The target is an ATPase from Pseudomonadota, possibly a single domain of it: MNLRYILTGGPGAGKSTLLQALSDAGIATQPESGRAIIREQQQQGGNALPWADRLAFAMRMLERDIDGWKVHENATAPVLFDRGIPDSLGYLQLCGLDAPPRMTNAVRDCRYAPRVFFAPPWRDIYRQDDERRQSWDEAAATARVMLRLYRACGYQVVMVPPLTAAARARWLRARLITG

The starting antibody Fv, numbered sequentially along each chain, is: VH: QVQLPESGPRLVKPSETLSLTCSVSGESIDGDVFKITWIRQHPGKGLEWIGNIYFTGNTTYSPSLKTRLTISIDTSKNQFYLRLNSATAADTAVYYCARDEARLRGRGFPIISMHVWGQGTTVTVSS VL: DIVMTQSPLSLPVTPGEPASISCRSSQSLLDPLDIAELDWYLQKPGQSPQLLIYLLSNRASGVPDRFSGSGSGTYFTLKISRVEAEDVGVYYCMQELELPFTFGQGTKVEIK

The predicted pose of the binder on its target:
């Protein structure tokens, strides 16, 4: 049984709050790779960064995500990943860059649980001024890319409903336990 | 340019297995993100979705055909297969394969619905 | 299963005139991002189907701008602003929101 679940989504979806609530409720989590790569590259003087070599950044995220996936291969309880290997494909798509075969092969071979949980941005979070309207449009566009990409990778995408953070955590926990 | 010729026997006897191949030409599918969809069209009728296969090997099947249907892939040959067991006259149709276009190269939405279609192959189930 | 119902099933047209085809779904086709998961296909005589419109209103590559799609969550319209002889064939709507994916019955467009 594959117990490695993905929680993904666009920006502004409240994903960090949801992950914290699940962690507080005893669900094991695997942190996202991007920030760790940024810290390492800045410390080492490397260029694998979102504002420099974006492809190298994505490929380092991929390697770290594969490591996290392997670490939980024999998990006996659900592990909720903060994004997954397919998010690196989505990142390259948003950047307008070609994905190397190594990345798409990893998506094919390093499979997570068939149901992927998706936290979309909610319109209620955004105001009607120009900056907030533009931010919502960008968040929705990013979410759309990720949603369609996860579907194209053969996952069943399950939308996290627009509930309070506590209610969303209970909703998601119930679905991780029942499989 | 990507092309999706379908092939297989045009006449199948009742109770036998209908077997079709969809070949991808024009580029290799190794390392690509794609979904292949099988669609059929009965004589004088509309289109019917049969099932999908993703580059990951995952499949989804029409509930009405699920117990008889197998869709599979051989990426080394750039080929996709449809097997429909226990054929009946009701399976007489034109069979199409179609591919979603993946926009992993360049800007825009990553997946555009069944953008590339094969020419179709007619299968008759008759004694 | 989501049932897709097209109207009319047969549409005789005069070249140069507008044409309109409707499609109704048995339930909303909106995803959580308010995008309708509805596509339109054209099957010209003797040919395979070809994609015209995806995700309600986006024209596929190479599709002339005389074709447009619009709609709500359950009612959808394909319009041809000025019909040309090459537009004859059978038009299908299709939903991609929920399995099994389903097509409308088709609308046959032909020259009067």

Nothing here was measured, and every structure and outcome is a computed prediction.

## Variant 1: VL E37D

E37D, in CDR-L1, ranks far worse than the starting design, which remains the reference. VL Glu37 forms salt bridges with target Arg148 and Arg151, whereas the shorter aspartate reaches only Arg148. VH Ile111 also loses its packing on target Ala152. The reduced reach may contribute, but these contacts alone do not explain so large a penalty.

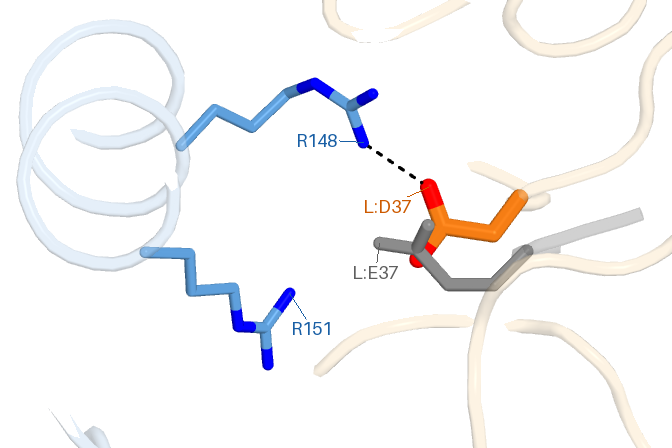
VL E37D near target Arg148 and Arg151, with the old side chain in gray, the new one in orange and target residues in blue. Dashes in these pictures mark polar contacts in a single prediction; the text follows the consensus of the predictions, so the two can differ.

## Variant 2: VH G108R, VL L55D

Together, G108R in CDR-H3 and L55D in CDR-L2 are predicted to destabilize the complex. VL Asp55 replaces packing on target Arg148 with a salt bridge. VH Arg108, however, only grazes the target and lacks the glycine's backbone hydrogen bond to target Gln93. VH Pro110 and Ile111 lose packing too, suggesting that the bulky arginine disturbs the loop, although neither change is tested alone.

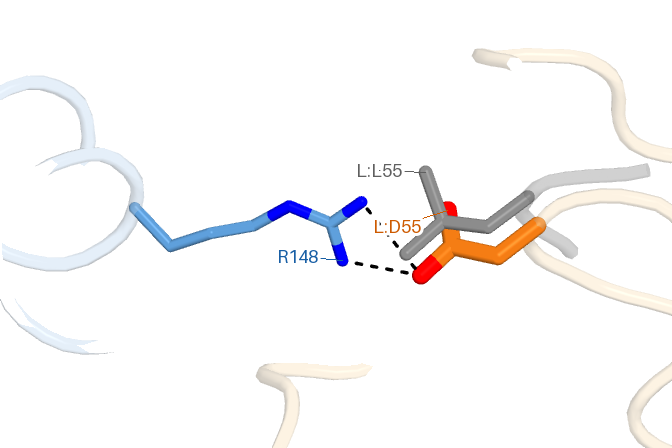
VL L55D beside target Arg148.

## Variant 3: VH R107G

With R107G in CDR-H3, the design ranks worse. VH Arg107 has only marginal contact with target Gln93, and glycine makes no stable contact. VH Pro110 loses its packing on Gln93, while VL Glu96 gains a salt bridge with target Arg148. The cost may be indirect, with glycine loosening the loop.

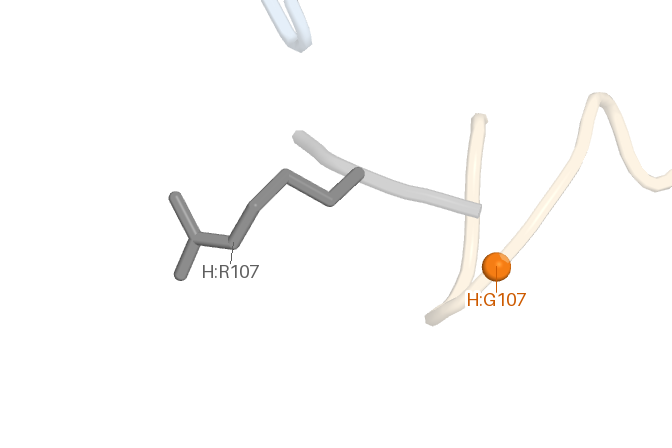
VH R107G, with the old binder overlaid on the new pose and no target residue close enough to draw.

## Variant 4: VH G31N, VH R103H

Combining G31N in CDR-H1 with R103H in CDR-H3 is predicted to destabilize the complex strongly. VH Asn31 rests against target Pro101 in place of the glycine's backbone hydrogen bond to target Thr104. VH His103 loses the backbone hydrogen bond that arginine makes to target Gln93. Since both bonds use the binder's main chain, altered loop geometry is a plausible cause.

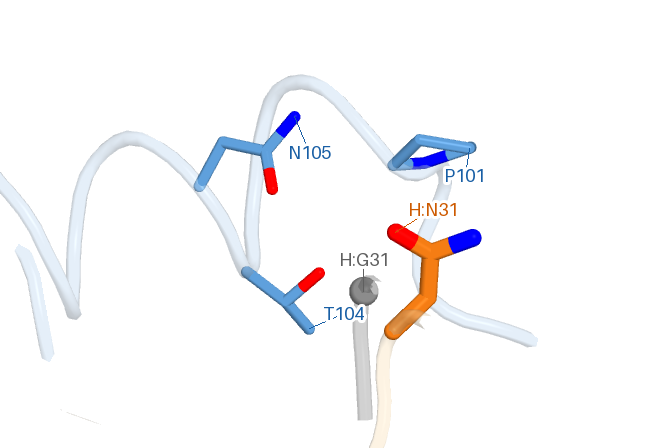
VH G31N with target Pro101, Thr104 and Asn105.

## Variant 5: VH N58S, VL I35D

N58S in CDR-H2 and I35D in CDR-L1 jointly rank better, and this variant becomes the reference. VH Ser58 trades the asparagine's hydrogen bond to target Arg111 for packing on target Gly154. VL Asp35 keeps the isoleucine's packing on target Arg144 and adds salt bridges with Arg144 and Arg148, and VL Asp31 now pairs with Arg148 too. Negative charge plausibly suits this arginine-rich helix, though the serine may share the credit.

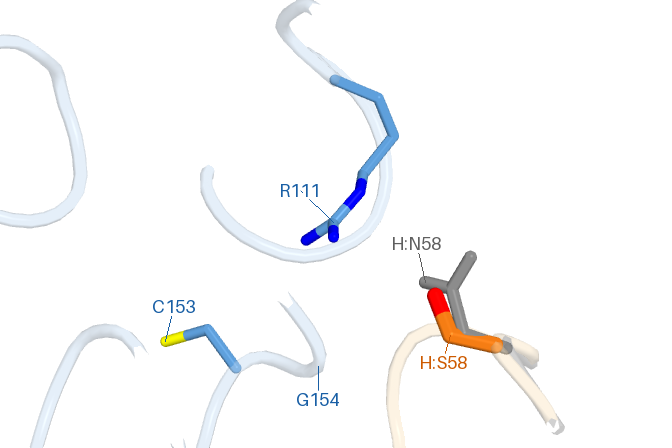
VH N58S with target Arg111, Cys153 and Gly154.

## Variant 6: VH F55L, VH R105P

The pairing of F55L in CDR-H2 and R105P in CDR-H3 ranks far worse. VH Phe55 lies against target Val107, Arg108 and Cys153, while the smaller leucine merely brushes Arg108. Neighboring VH Thr56 loses its hold on Cys153, and VH Pro105 gives up the arginine's contact with target Asp98. Packing gained elsewhere apparently cannot offset an underfilled site, a proline-constrained loop, or both.

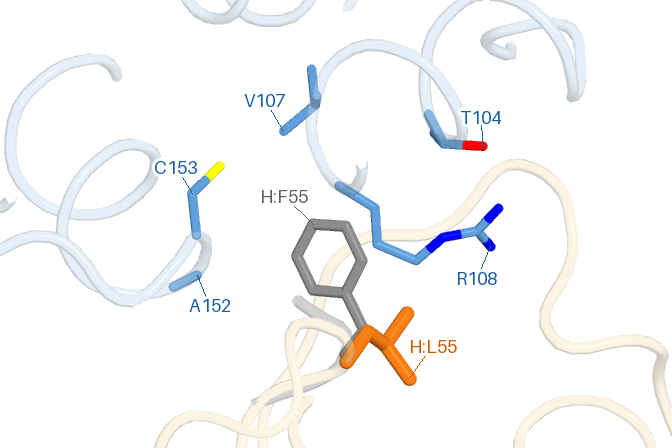
VH F55L with target Thr104, Val107, Arg108, Ala152 and Cys153.

## Variant 7: VH F55W

At the same CDR-H2 position, F55W is predicted to stabilize the complex and is carried forward. VH Trp55 retains packing on target Val107 and Arg108, extends to Thr104 and hydrogen-bonds to the backbone of Ala152. VH Ile111 regains contact with Ala152, although VH Gly31 loses its bond to Thr104. The indole probably fits because it offers both a larger surface and an NH donor that phenylalanine lacks.

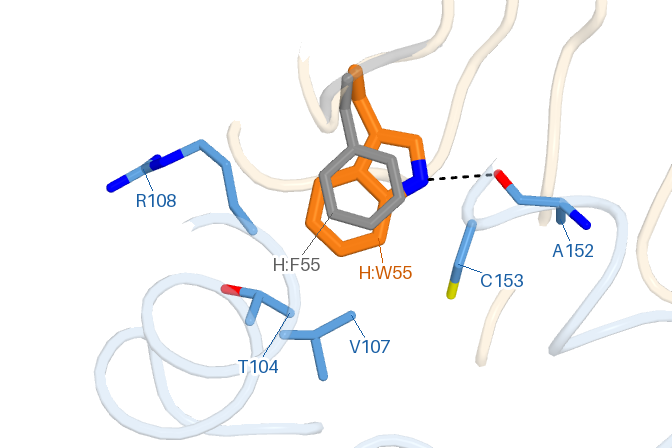
VH F55W with target Thr104, Val107, Arg108, Ala152 and Cys153.

## Variant 8: VH R103N, VL L33R

R103N in CDR-H3, combined with L33R in CDR-L1, ranks worse than the reference. VH Arg103 is only loosely in touch with target Gln93 here, and asparagine has no lasting contact. VL Leu33 packs against target Ala143, Arg144 and Leu147, with a backbone hydrogen bond to Arg144. VL Arg33 touches Ala140 and Arg144 instead, bringing like charges together. Repulsion and lost nonpolar packing are the likelier causes.

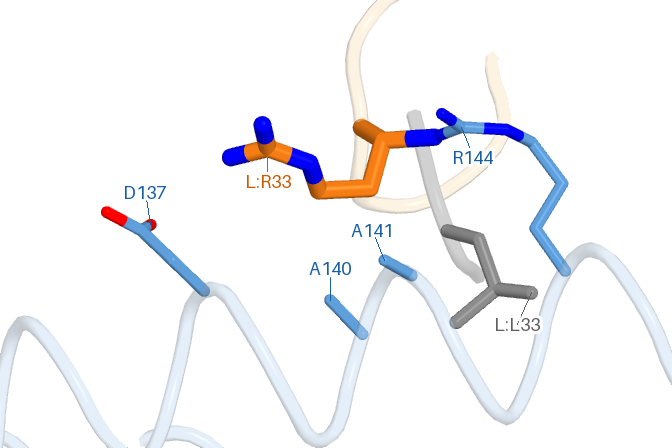
VL L33R with target Asp137, Ala140, Ala141 and Arg144, the old binder overlaid on the new pose.

## Variant 9: VH Y54H, VH L104G

Introducing Y54H in CDR-H2 and L104G in CDR-H3 is predicted to destabilize the complex. VH His54 preserves the tyrosine's packing on target Ala152 and Gly154 and adds a hydrogen bond to the Arg151 backbone. VH Gly104 forfeits the leucine's hydrophobic contact with target Leu89. That loss, along with greater loop flexibility, may outweigh the new bond.

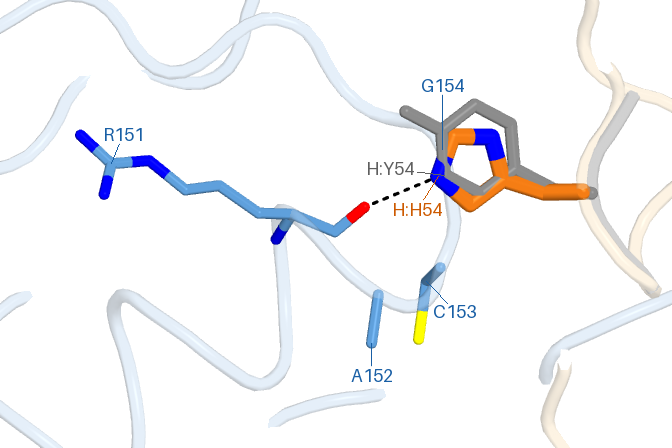
VH Y54H with target Arg151, Ala152, Cys153 and Gly154.

## Variant 10: VH T60Y, VL L33F

T60Y in CDR-H2 and L33F in CDR-L1 are together predicted to stabilize the complex, giving a new reference. VH Thr60 makes no consistent contact, but tyrosine reaches target Gly154, packing on it and hydrogen-bonding to its backbone, to which VH Ser58 now also bonds. VL Phe33 drops the leucine's backbone hydrogen bond but keeps its packing and adds target Phe118, Pro121 and Ala140. The ring appears to fill this largely nonpolar patch better, though either change could drive the gain.

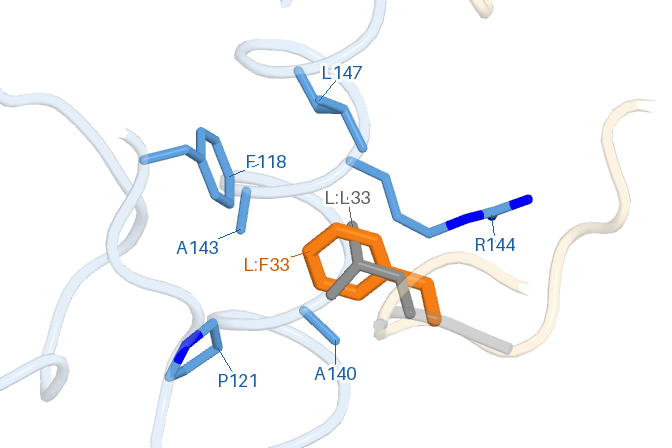
VL L33F with target Phe118, Pro121, Ala140, Ala143, Arg144 and Leu147.

## Variant 11: VH P110Y, VL E37I

P110Y in CDR-H3 with E37I in CDR-L1 leaves the ranking about the same, and the reference is retained. Neither new residue engages the target, so VH Pro110's packing on target Arg148 and VL Glu37's salt bridges with Arg148 and Arg151 disappear. New contacts from VH Leu104 and Phe109 to target Gln93, and from Phe109 to target Leu149, may compensate. The Glu37 salt bridges are thus dispensable in this setting, and the penalty for E37D remains largely unexplained.

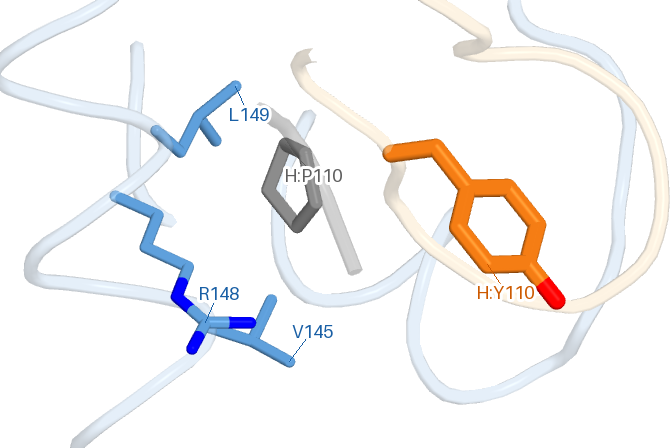
VH P110Y with target Val145, Arg148 and Leu149.

## Variant 12: VL D34S

D34S, in CDR-L1, has little effect on predicted stability and is not adopted. Serine abandons VL Asp34's salt bridge with target Arg123, while VH Phe109 picks up packing on target Val145. The bridge may contribute little, as is common when charges are exposed to water.

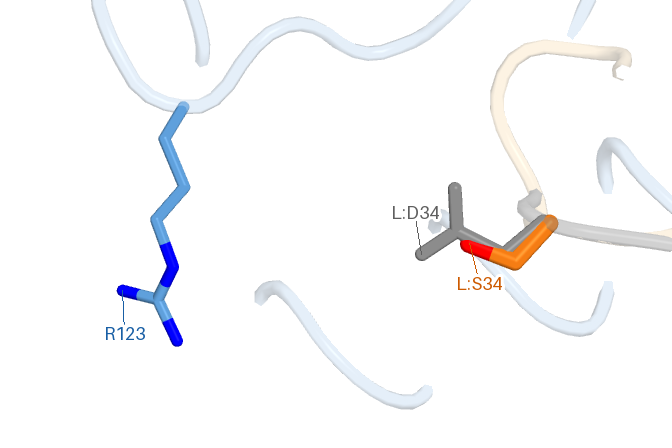
VL D34S beside target Arg123.

## Variant 13: VH Y54P, VH S58D

The CDR-H2 changes Y54P and S58D are predicted to destabilize the complex substantially. VH Pro54 keeps the tyrosine's contact with target Gly154 but not Ala152. VH Asp58 forms a salt bridge with target Arg111, at the expense of the serine's hydrogen bonds to Arg111 and Gly154 and its packing on Gly154. VH Trp55 also loses its contact with target Thr104 and its bond to Ala152, suggesting a displaced loop that the new charge pair cannot make up for.

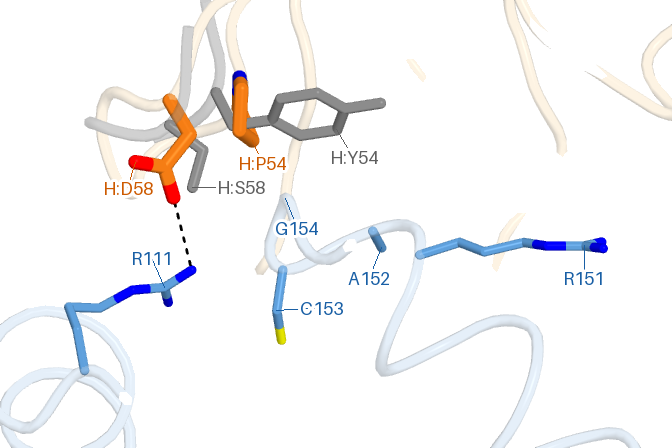
VH S58D and Y54P with target Arg111, Arg151, Ala152, Cys153 and Gly154.

## Variant 14: VH W55Y, VH T56E

A variant carrying W55Y and T56E, both in CDR-H2, ranks far worse. Of the tryptophan's contacts, VH Tyr55 retains only target Arg108. VH Glu56 pairs with target Arg111 but gives up the threonine's packing on Arg108 and Cys153 and its hydrogen bond to the Cys153 backbone. VH Tyr54 and Ser58 lose contacts as well. Close fit seems to matter more here than charge pairing.

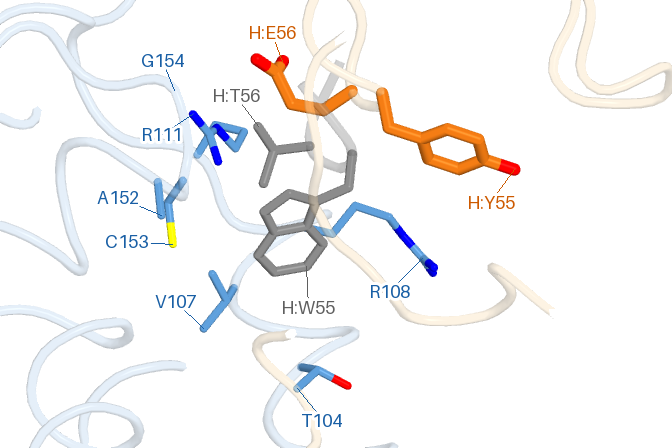
VH W55Y and T56E with target Thr104, Val107, Arg108, Arg111, Ala152, Cys153 and Gly154.

## Variant 15: VH I112W, VL L97Y

With I112W in CDR-H3 and L97Y in CDR-L3, the ranking is essentially unchanged, so the reference stands. VH Trp112 rests on target Ala152 just as isoleucine does, and VL Tyr97 loses the leucine's faint contact with target Arg151. The added bulk apparently finds no further surface to cover.

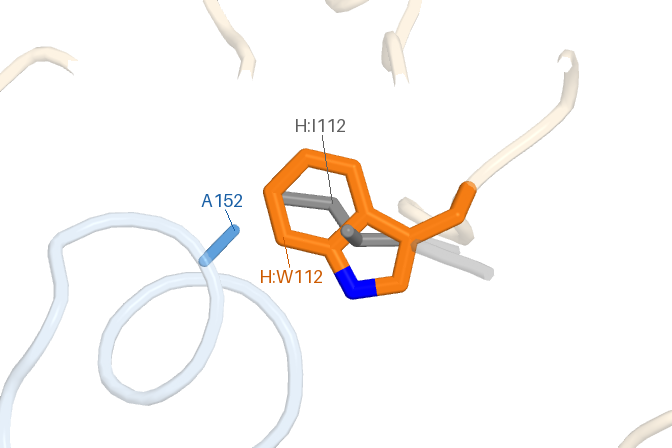
VH I112W beside target Ala152.

## Final design and target preferences

The best design is variant 10, which carries VH F55W, N58S and T60Y with VL L33F and I35D. It ranks far better than the start, and its interface is predicted with confidence.

Its sequence is: VH: QVQLPESGPRLVKPSETLSLTCSVSGESIDGDVFKITWIRQHPGKGLEWIGNIYWTGSTYYSPSLKTRLTISIDTSKNQFYLRLNSATAADTAVYYCARDEARLRGRGFPIISMHVWGQGTTVTVSS VL: DIVMTQSPLSLPVTPGEPASISCRSSQSLLDPFDDAELDWYLQKPGQSPQLLIYLLSNRASGVPDRFSGSGSGTYFTLKISRVEAEDVGVYYCMQELELPFTFGQGTKVEIK

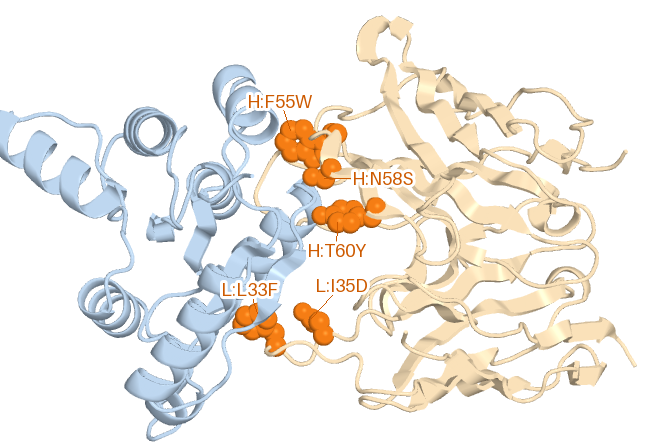
The final complex, with the target in pale blue, the binder in pale orange and side chains that differ from the start as orange spheres.

The predictions favor a close-fitting CDR-H2 against target Thr104, Val107, Arg108, Arg111 and Ala152 to Gly154. Tryptophan at VH 55 has the clearest support, because it improves the ranking alone. Around it, the preferred arrangement has tyrosines at VH 54 and 60 and small hydroxyl side chains at VH 56 and 58, with several hydrogen bonds to the target backbone.

In CDR-L1, the predictions favor phenylalanine at VL 33 for the nonpolar patch around target Phe118 and Leu147, and aspartate at VL 35 facing target Arg144 and Arg148, though each is supported only as part of a pair. The VL Asp34 salt bridge appears optional. CDR-H3 holds target Gln93 through its backbone and is best left with VH Arg107 and Gly108.

Changes to avoid are aspartate at VL 37 and, on the evidence of paired changes, positive charge at VL 33, a smaller side chain at VH 55, and new prolines at VH 54 or 105. Although the target is rich in arginine, acidic residues at VH 56 or 58 appear only in poorly ranked variants, where their salt bridges replace packing and backbone hydrogen bonds.